The surface that the binder covers on this target, a putative integron gene cassette protein from bacteria, is built mostly from helices near the two ends of the chain. It offers a stretch of nonpolar side chains along with polar and charged ones. The binder is a 65-residue minibinder with two helices, the second of which supplies most of the contacts.

Target sequence: MKLGDVKDKLMPMIDDAHWAEQTLDMDDNQFTRRAYVRNVFAMIDGCIWTLKETALNTPAQEGITKRFLPGEYALLSDKSYELKSNGQVKEQTKYLRLPENIRFTFAVLSKYFKIDFSLGIGTSNWDKFLAAQEIRNRITHPKTSAEFSISDEEIAICRDVSSWFNDLIIDFFNGLIANSQRIAGDEA

Starting binder sequence: GRRERLKRYLEALKRKREAVIRAHEAVVELVGDDLMIIAAVNYYGFQIRHLSRLIRKTRRQIAEV

Here is the predicted structure of the unmutated complex.
């Protein structure tokens, strides 16, 4: 994976989320609210997927203490394995649910890259994220026409979640830089 | 009032953007073949652009109060 490859994969999803935010800011209605929520979650999902793919393509260093465990490699690559009745093992695609995928991805990358990082499980920000996900799920599979609508409080929660997630990624990469600078200083 | 809250938010955005710019400059100094460092370069760039948009939006909101 090259610098341009990461940009090309992420840019459309991030641009769509930014366009959806601008559209909501210009004309706040139920269509623009739903579009915003859907695009924010598409961006979150895409960012996590890109981090996993990037980690899988980062070469193992000689000495191998930073290599992922077999189960970690499986989950990073969205794979599971089934034993068939004939005794053969079949590889299958399996996607973690988004909250589990976020928790796993940051935990395994923080371990591998030795980053002092906290996702903040049990904080109000994580609770807002879970609430926003329920809003996204609801507008995808509404049981009633009323469930298709997003209230003023609900859209504010979703805006907070978008800001929180952007800060989370910044904090993660700040930790990566700090560790990389420490290693460079130790080698001098 | 609302104007004062928006002005405080604007200053917070400016401080955050400045910090991200410094982080972006630092990660560029580290860039080589490490794909995670390359990803960091891209994410900081996206965030600088996003924060710039938020600053413009907040300035417009202040002007409208």
């Amino acid at each position: 994976m090259k610098l341009g490859d990461v940009k090309d994969k992420l840019m459309p999803m991030i641009d769509d989320a930014h366009w959806a935010e601008q559209t909501l800011d210009m004309d706040d209605n139920q269509f623009t609210r739903r579009a915003y929520v859907r695009n924010v979650f598409a961006m979150i999902d895409g960012c996590i997927w890109t981090l996993k793919e990037t980690a899988l393509n980062t070469p193992a260093q000689e000495g191998i203490t930073k290599r992922f465990l077999p189960g970690e490699y499986a989950l990073l690559s969205d794979k599971s394995y089934e034993l068939k009745s004939n005794g053969q093992v079949k590889e299958q695609t399996k996607y973690l649910r988004l909250p589990e995928n976020i928790r796993f991805t940051f935990a395994v990358l923080s371990k591998y890259f030795k980053i002092d990082f906290s996702l903040g499980i049990g904080t109000s920000n994580w609770d807002k994220f879970l609430a926003a996900q329920e809003i996204r799920n609801r507008i995808t599979h509404p049981k009633t026409s009323a469930e298709f609508s997003i209230s003023d409080e609900e859209i504010a929660i979703c805006r907070d979640v978008s800001s929180w997630f952007n800060d989370l990624i910044i904090d993660f990469f700040n930790g990566l830089i700090a560790n990389s600078q420490r290693i460079a200083g130790d080698e001098a | 009032g609302r104007r004062e809250r928006l002005k405080r938010y604007l200053e917070a955005l400016k401080r955050k953007r400045e910090a991200v710019i410094r982080a972006h400059e630092a990660v560029v100094e580290l860039v080589g073949d490490d794909l995670m460092i390359i990803a960091a370069v891209n994410y900081y760039g996206f965030q600088i652009r996003h924060l710039s948009r938020l600053i413009r939006k907040t300035r417009r909101q202040i002007a409208e109060v």

All structures and effects on binding described here are computed, not measured. Each mutant makes one or more swaps in the binder and is compared with the working design, the best sequence up to that point.

What does His50→Arg do in the binder's second helix?

Prediction: The modelled interaction gets stronger, and Arg50 enters the working design. The histidine lies against target His18 and hydrogen bonds to it, whereas arginine reaches target Asn166 and forms a salt bridge with Asp167. A long, positive side chain plausibly suits the acidic groups nearby.

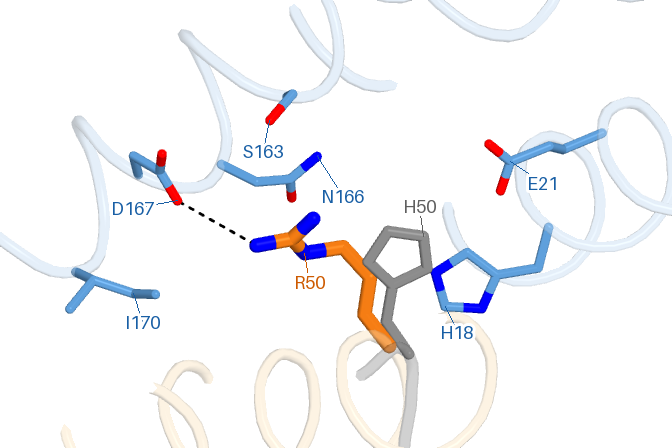
His50→Arg, with the old side chain in gray, the new one in orange, and target residues including His18, Asn166 and Asp167 in blue. Each close-up shows one of several predicted models, with close polar atoms joined by dashes; the text counts only contacts that most of the models share.

How do Ile37→Met and Arg53→Thr, both in the second helix, fare together?

Prediction: The pair is predicted to be tolerated, without a gain, and is not kept. Met37 settles against target Leu176, which isoleucine only grazes. Thr53 stays beside target His18 and meets Gln22, but gives up arginine's salt bridge to Glu21. Gains and losses may cancel.

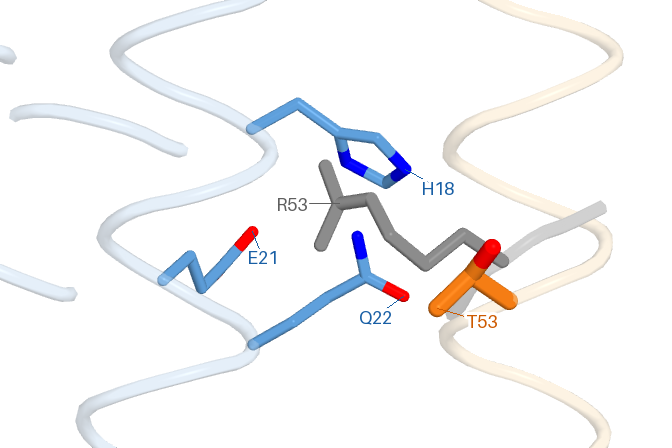
Arg53→Thr beside target His18, Glu21 and Gln22.

What follows from Met36→Tyr, near the start of the second helix?

Prediction: This swap is predicted to weaken binding greatly, so methionine stays. It nestles among target Thr54, Phe113 and Leu176. Tyrosine keeps these neighbours and adds hydrogen bonds to the target backbone at Leu51 and Ala55, while binder Tyr43 loses target Leu10 and Cys47. The contacts alone do not explain so large a loss, though the rigid ring may be too bulky here.

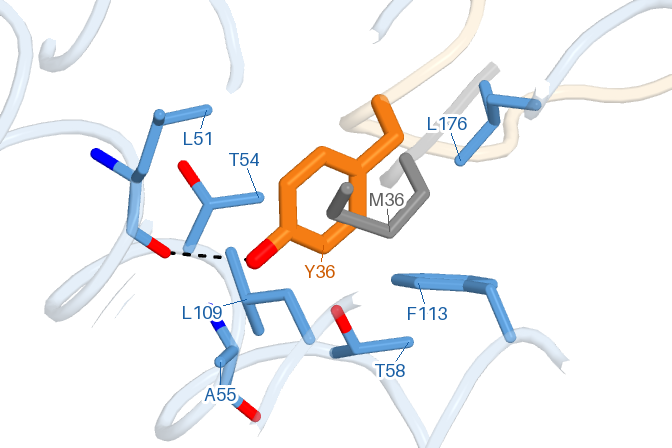
Met36→Tyr among target Leu51, Thr54, Ala55, Phe113 and Leu176.

What if the second helix takes both Ile38→Phe and Gln47→Met?

Prediction: The mutant is predicted to bind better, and both swaps are carried forward. Phe38 presents a larger surface to the same target residue, Leu3. Met47 loses glutamine's hydrogen bond to target Asn166 but still rests on it and on Ile170, and binder Leu35 gains target Lys2, Leu3 and Val6. Better nonpolar packing is a likely reason, but neither swap can be credited alone.

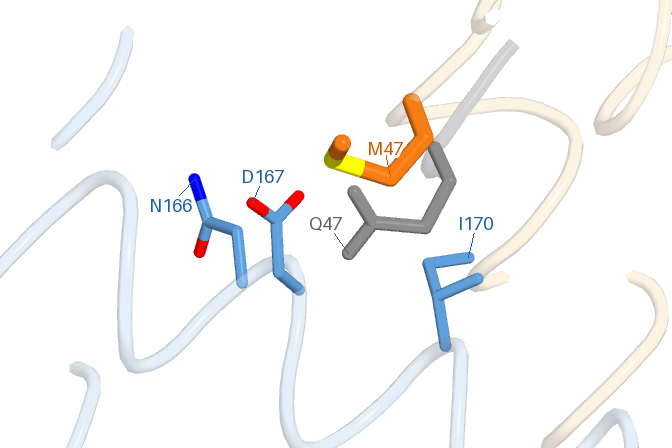
Gln47→Met next to target Asn166, Asp167 and Ile170.

Does Ala26→Val in the first helix, paired with Arg53→Thr, change anything?

Prediction: The predicted effect is neutral, and the working design stands. Valine makes fuller contact than alanine with target Ile177 and Gln181. Thr53 still touches target His18 and Gln22, but arginine's salt bridges to Glu21 and Asp25 disappear, perhaps offsetting the added packing.

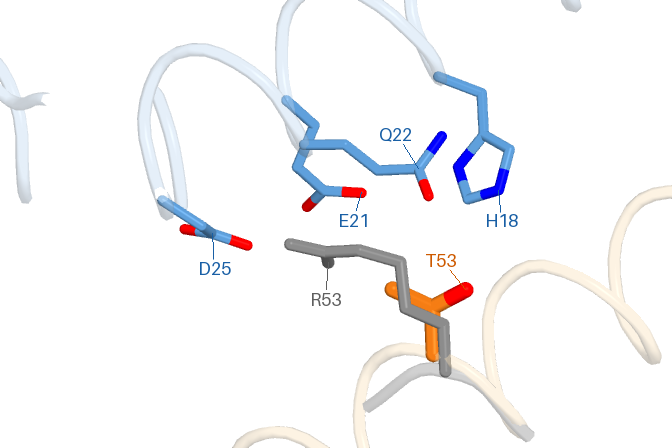
Arg53→Thr with target His18, Glu21, Gln22 and Asp25.

How does the interface respond to Asn42→Asp in the second helix?

Prediction: The modelled interaction gets weaker, so the swap is dropped. Asparagine touches target Lys7 and Met11, while aspartate keeps only Lys7 and makes no salt bridge with it. The two are nearly the same size, which suggests a cost for partly shielding a charge from water.

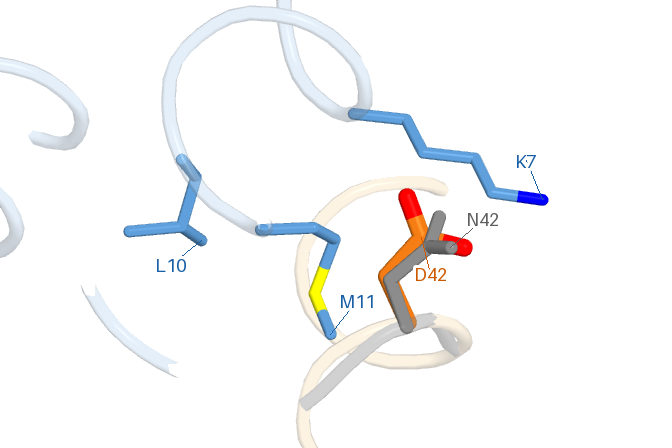
Asn42→Asp near target Lys7, Leu10 and Met11.

What happens with Met36→Glu?

Prediction: It is predicted to be severely damaging and is rejected. Methionine sits among target Thr54, Ala55, Phe113 and Leu176, but the mutant cannot be placed reliably on the target. This largely nonpolar pocket probably gives a negative charge nothing to pair with.

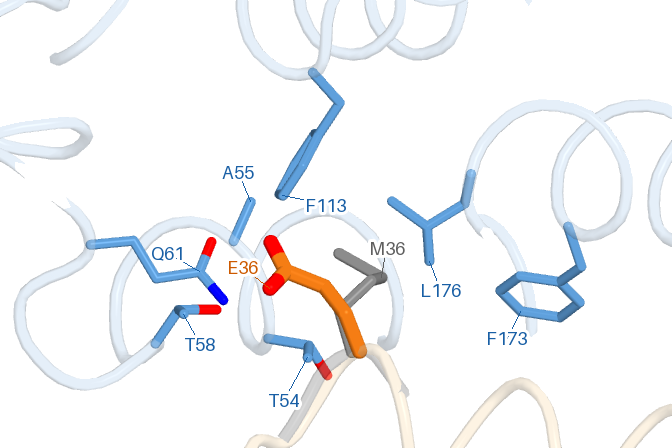
Met36→Glu, overlaid on the working design's pose, with target Thr54, Ala55, Phe113 and Leu176.

What comes of Tyr44→Thr, in the middle of the second helix?

Prediction: The mutant is predicted to bind far worse, so Tyr44 remains. Its ring lies across target Ile170, Phe173 and Ile177, and it hydrogen bonds to Asn174 and to the backbone of Phe173 and Asn174. With threonine, no dependable binding arrangement emerges, presumably because it is too short to do either job.

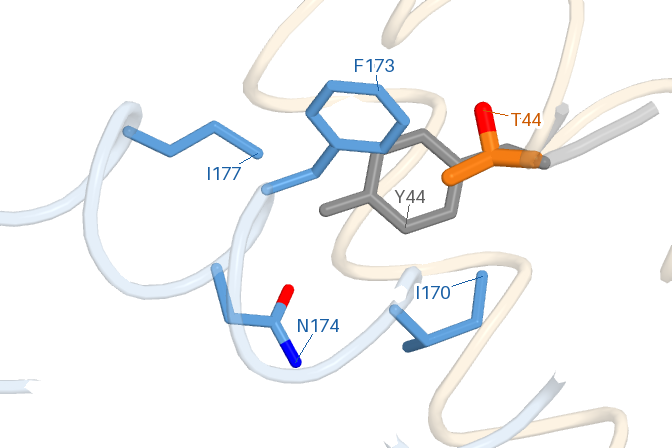
Tyr44→Thr with target Ile170, Phe173, Asn174 and Ile177.

How does Gly32→Leu, in the binder's connecting loop, combine with Met36→Glu?

Prediction: The predicted effect is strongly negative, and neither swap is kept. Gly32 only brushes target Leu3, while Met36 occupies the pocket by target Phe113 and Leu176. The mutant's position is too uncertain to assign new contacts. Glu36 alone does similar harm, so little can be learned about Leu32.

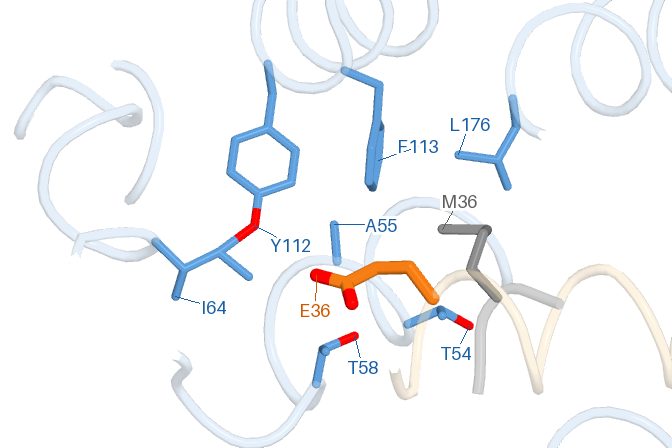
Met36→Glu with target Thr54, Ala55, Tyr112, Phe113 and Leu176.

What about Val27→Ala in the first helix together with Arg53→Tyr?

Prediction: The pair is predicted to be advantageous, and both join the working design. Ala27 keeps valine's contact with target Ile177. Tyr53 lies against target His18 and Gln22, replacing arginine's salt bridges with a hydrogen bond to Asp25. Elsewhere, binder Ile37 moves from target Leu176 to Ile177, and binder Ala39 meets target Phe173. The ring may cover this polar patch well, or alanine may let the helices settle; their shares cannot be separated.

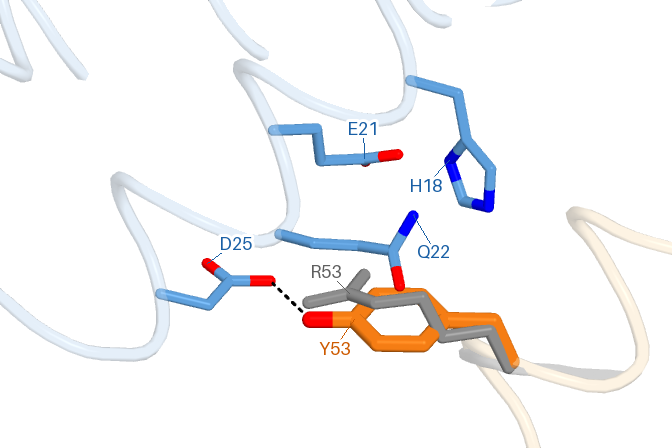
Arg53→Tyr beside target His18, Glu21, Gln22 and Asp25.

Where do Met36→Leu and Asn42→Ile lead?

Prediction: Modelled binding is about the same, so neither is adopted. Leu36 holds target Phe113 and Leu176 but lets go of Thr54 and Ala55. Ile42 adds target Leu10 to asparagine's partners, Lys7 and Met11. The pocket appears to accept another uncharged side chain of roughly methionine's size.

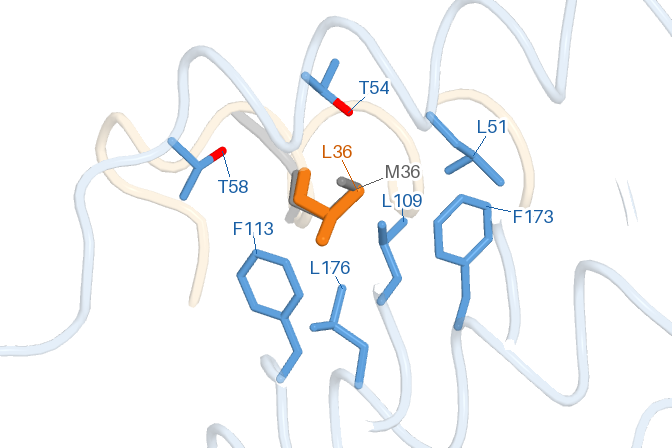
Met36→Leu among target Thr54, Phe113 and Leu176.

And if Asn42→Ile comes with Val31→Ala, at the end of the first helix?

Prediction: This pair is predicted to be tolerated, leaving the working design unchanged. Neither valine nor alanine at binder position 31 has a lasting contact with the target. Ile42 again adds target Leu10, a reminder that an extra contact need not bring a benefit.

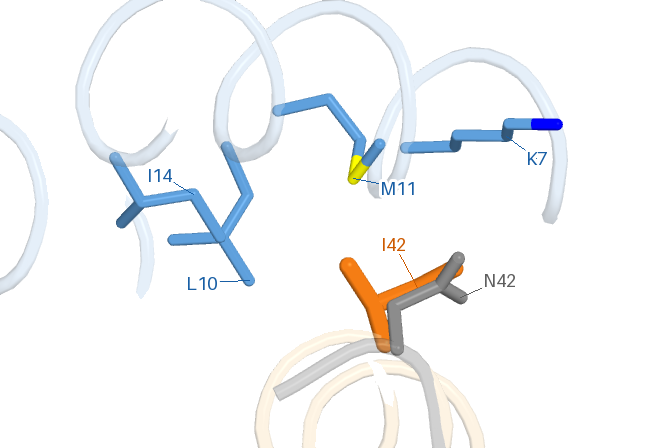
Asn42→Ile near target Lys7, Leu10, Met11 and Ile14.

What is the effect of Tyr43→Phe with Arg50→Ser, both in the second helix?

Prediction: Predicted binding hardly changes, and the swaps are set aside. Phe43 loses the hydrogen bond to target Asn166 but keeps the ring against Ile14, Ile169, Ile170 and Phe173. Arg50, which in this working design engages target His18, Glu21 and Ser163, gives way to a serine that scarcely reaches His18. The contacts do not explain why that costs so little.

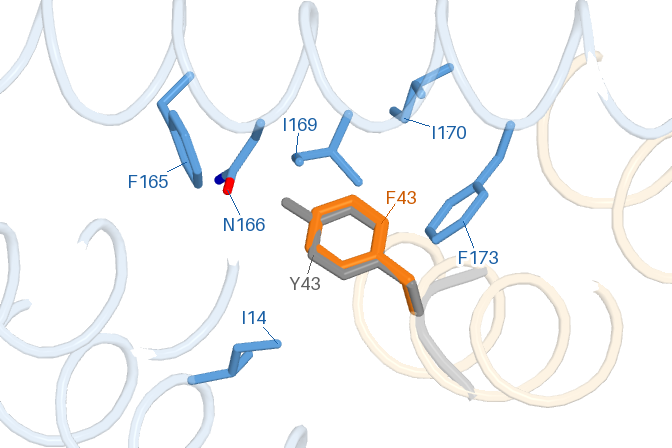
Tyr43→Phe among target Ile14, Asn166, Ile169, Ile170 and Phe173.

How does the binder fare with Asn42→Trp and Tyr44→Asp?

Prediction: The modelled interaction gets much weaker, and the mutant is discarded. The binder sits differently, with Trp42 leaving asparagine's partners for a site that includes target Leu10, Cys47 and Phe173. Asp44 retains none of tyrosine's contacts. Losing that ring is a plausible cause, given the threonine result, but the bulky tryptophan may contribute.

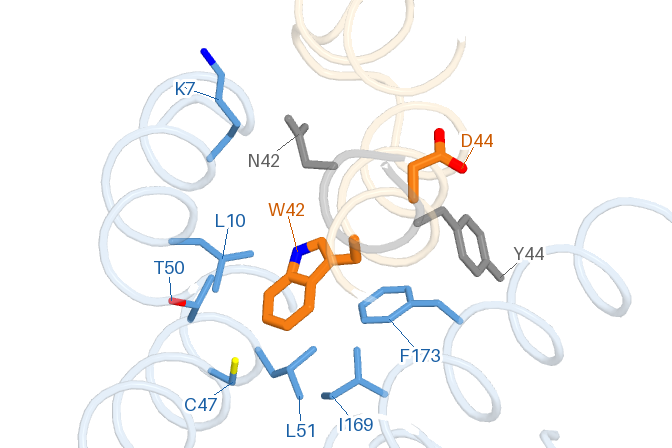
Asn42→Trp and Tyr44→Asp with target Lys7, Leu10, Cys47 and Phe173.

What do Asp33→Ile in the loop and Tyr43→Leu do together?

Prediction: They are predicted to weaken binding and are not retained. Asp33 skims target Leu3, and isoleucine finds no stable partner. Leu43 touches target Leu10 and Phe173 but loses Ile14, Ile169, Ile170 and the hydrogen bond to Asn166. An aromatic ring probably fills this site better, although the loop swap could also matter.

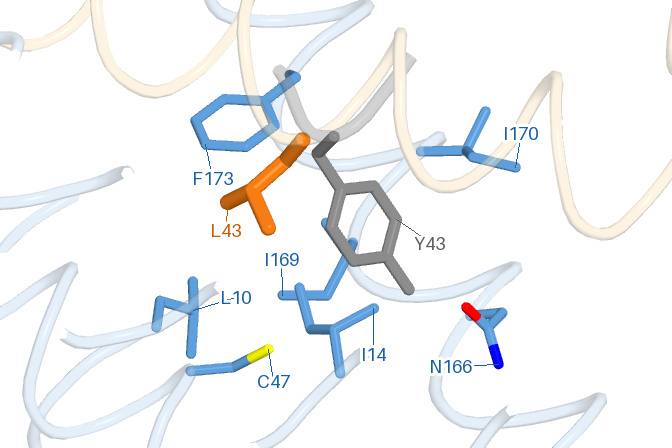
Tyr43→Leu among target Leu10, Ile14, Ile169 and Phe173.

Does Leu35→Lys, at the start of the second helix, make a difference?

Prediction: The predicted effect is neutral, so leucine stays. Lysine keeps the contacts with target Met1, Lys2, Leu3 and Val6, and hydrogen bonds to the backbone of Asn57. Its carbon chain can apparently stand in for leucine, perhaps with the charged tip left near water.

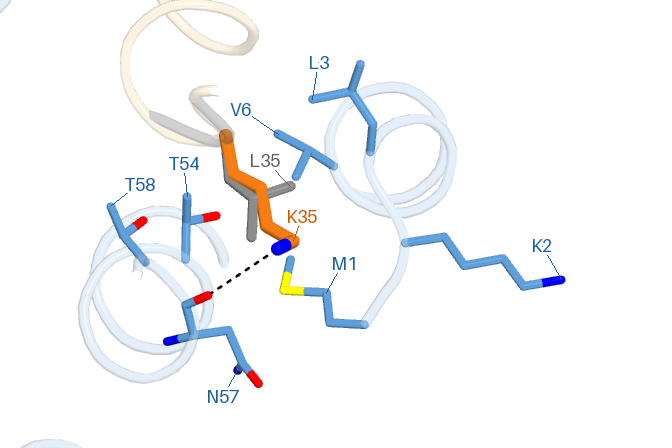
Leu35→Lys beside target Met1, Lys2, Leu3, Val6 and Asn57.

What results from combining Met36→Gln with Tyr43→Phe?

Prediction: The mutant is predicted to bind about as well, and the working design holds. Gln36 keeps target Thr54, Ala55 and Phe113 while losing Leu176, and Phe43 preserves tyrosine's nonpolar contacts. Glutamine is shaped much like glutamate, so charge rather than polarity seems to be the trouble with Glu36.

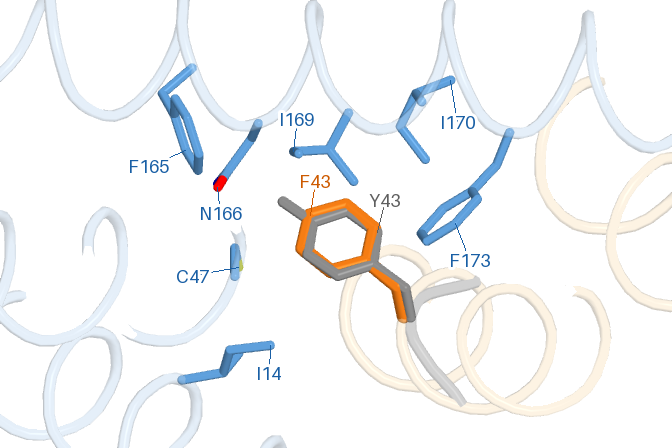
Tyr43→Phe with target Ile14, Cys47, Asn166, Ile169 and Phe173.

What happens when Lys16→Ala in the first helix accompanies Asn42→Ile?

Prediction: The pair is predicted to be highly damaging and is not kept. Alanine removes lysine's salt bridge to target Asp167, and the binder shifts, placing Ile42 against target Leu10 and Phe173 instead of Lys7 and Met11. Because Ile42 is tolerated in other pairs, suspicion falls on the lost salt bridge, though Lys16→Ala is not tested alone.

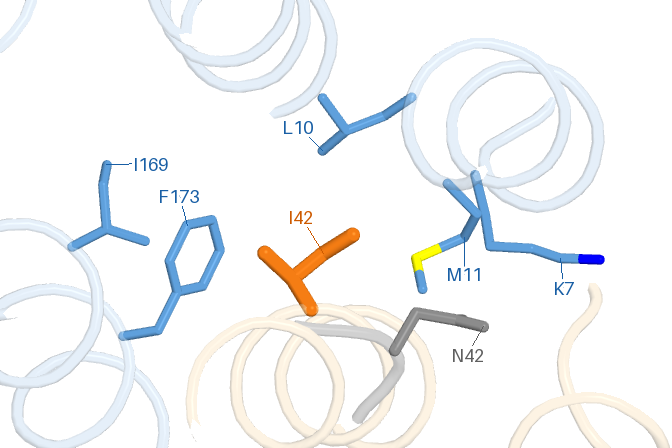
Asn42→Ile with target Lys7, Leu10, Met11 and Phe173.

The best design overall carries Val27→Ala, Ile38→Phe, Gln47→Met, His50→Arg and Arg53→Tyr. It is predicted to bind far better than the starting binder, and its interface is modelled with confidence.

Final binder sequence: GRRERLKRYLEALKRKREAVIRAHEAAVELVGDDLMIFAAVNYYGFMIRRLSYLIRKTRRQIAEV

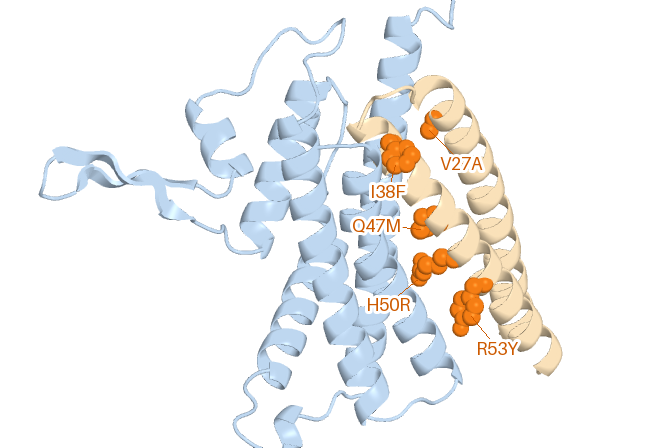
The whole final complex, with the target in pale blue, the binder in pale orange, and side chains that differ from the start as orange spheres.

For this target, the predictions favor a binder that covers the nonpolar surface around target Ile170, Phe173 and Ile177 with aromatic rings: tyrosine at binder position 44, where it also hydrogen bonds, and tyrosine or phenylalanine at 43. They favor a medium-sized, uncharged side chain at 36, with leucine and glutamine tolerated in place of methionine, and they suggest keeping binder Lys16 opposite target Asp167.

Around this core, the preferred binder has Phe38 together with Met47, and Ala27 together with Tyr53. Arginine is favored over histidine at 50, though it appears dispensable in one paired swap. Position 35 accepts leucine or lysine, and 42 asparagine or isoleucine. The predictions argue against glutamate or tyrosine at 36, aspartate at 42 and a short side chain at 44, and, less certainly, against giving up the ring at 43.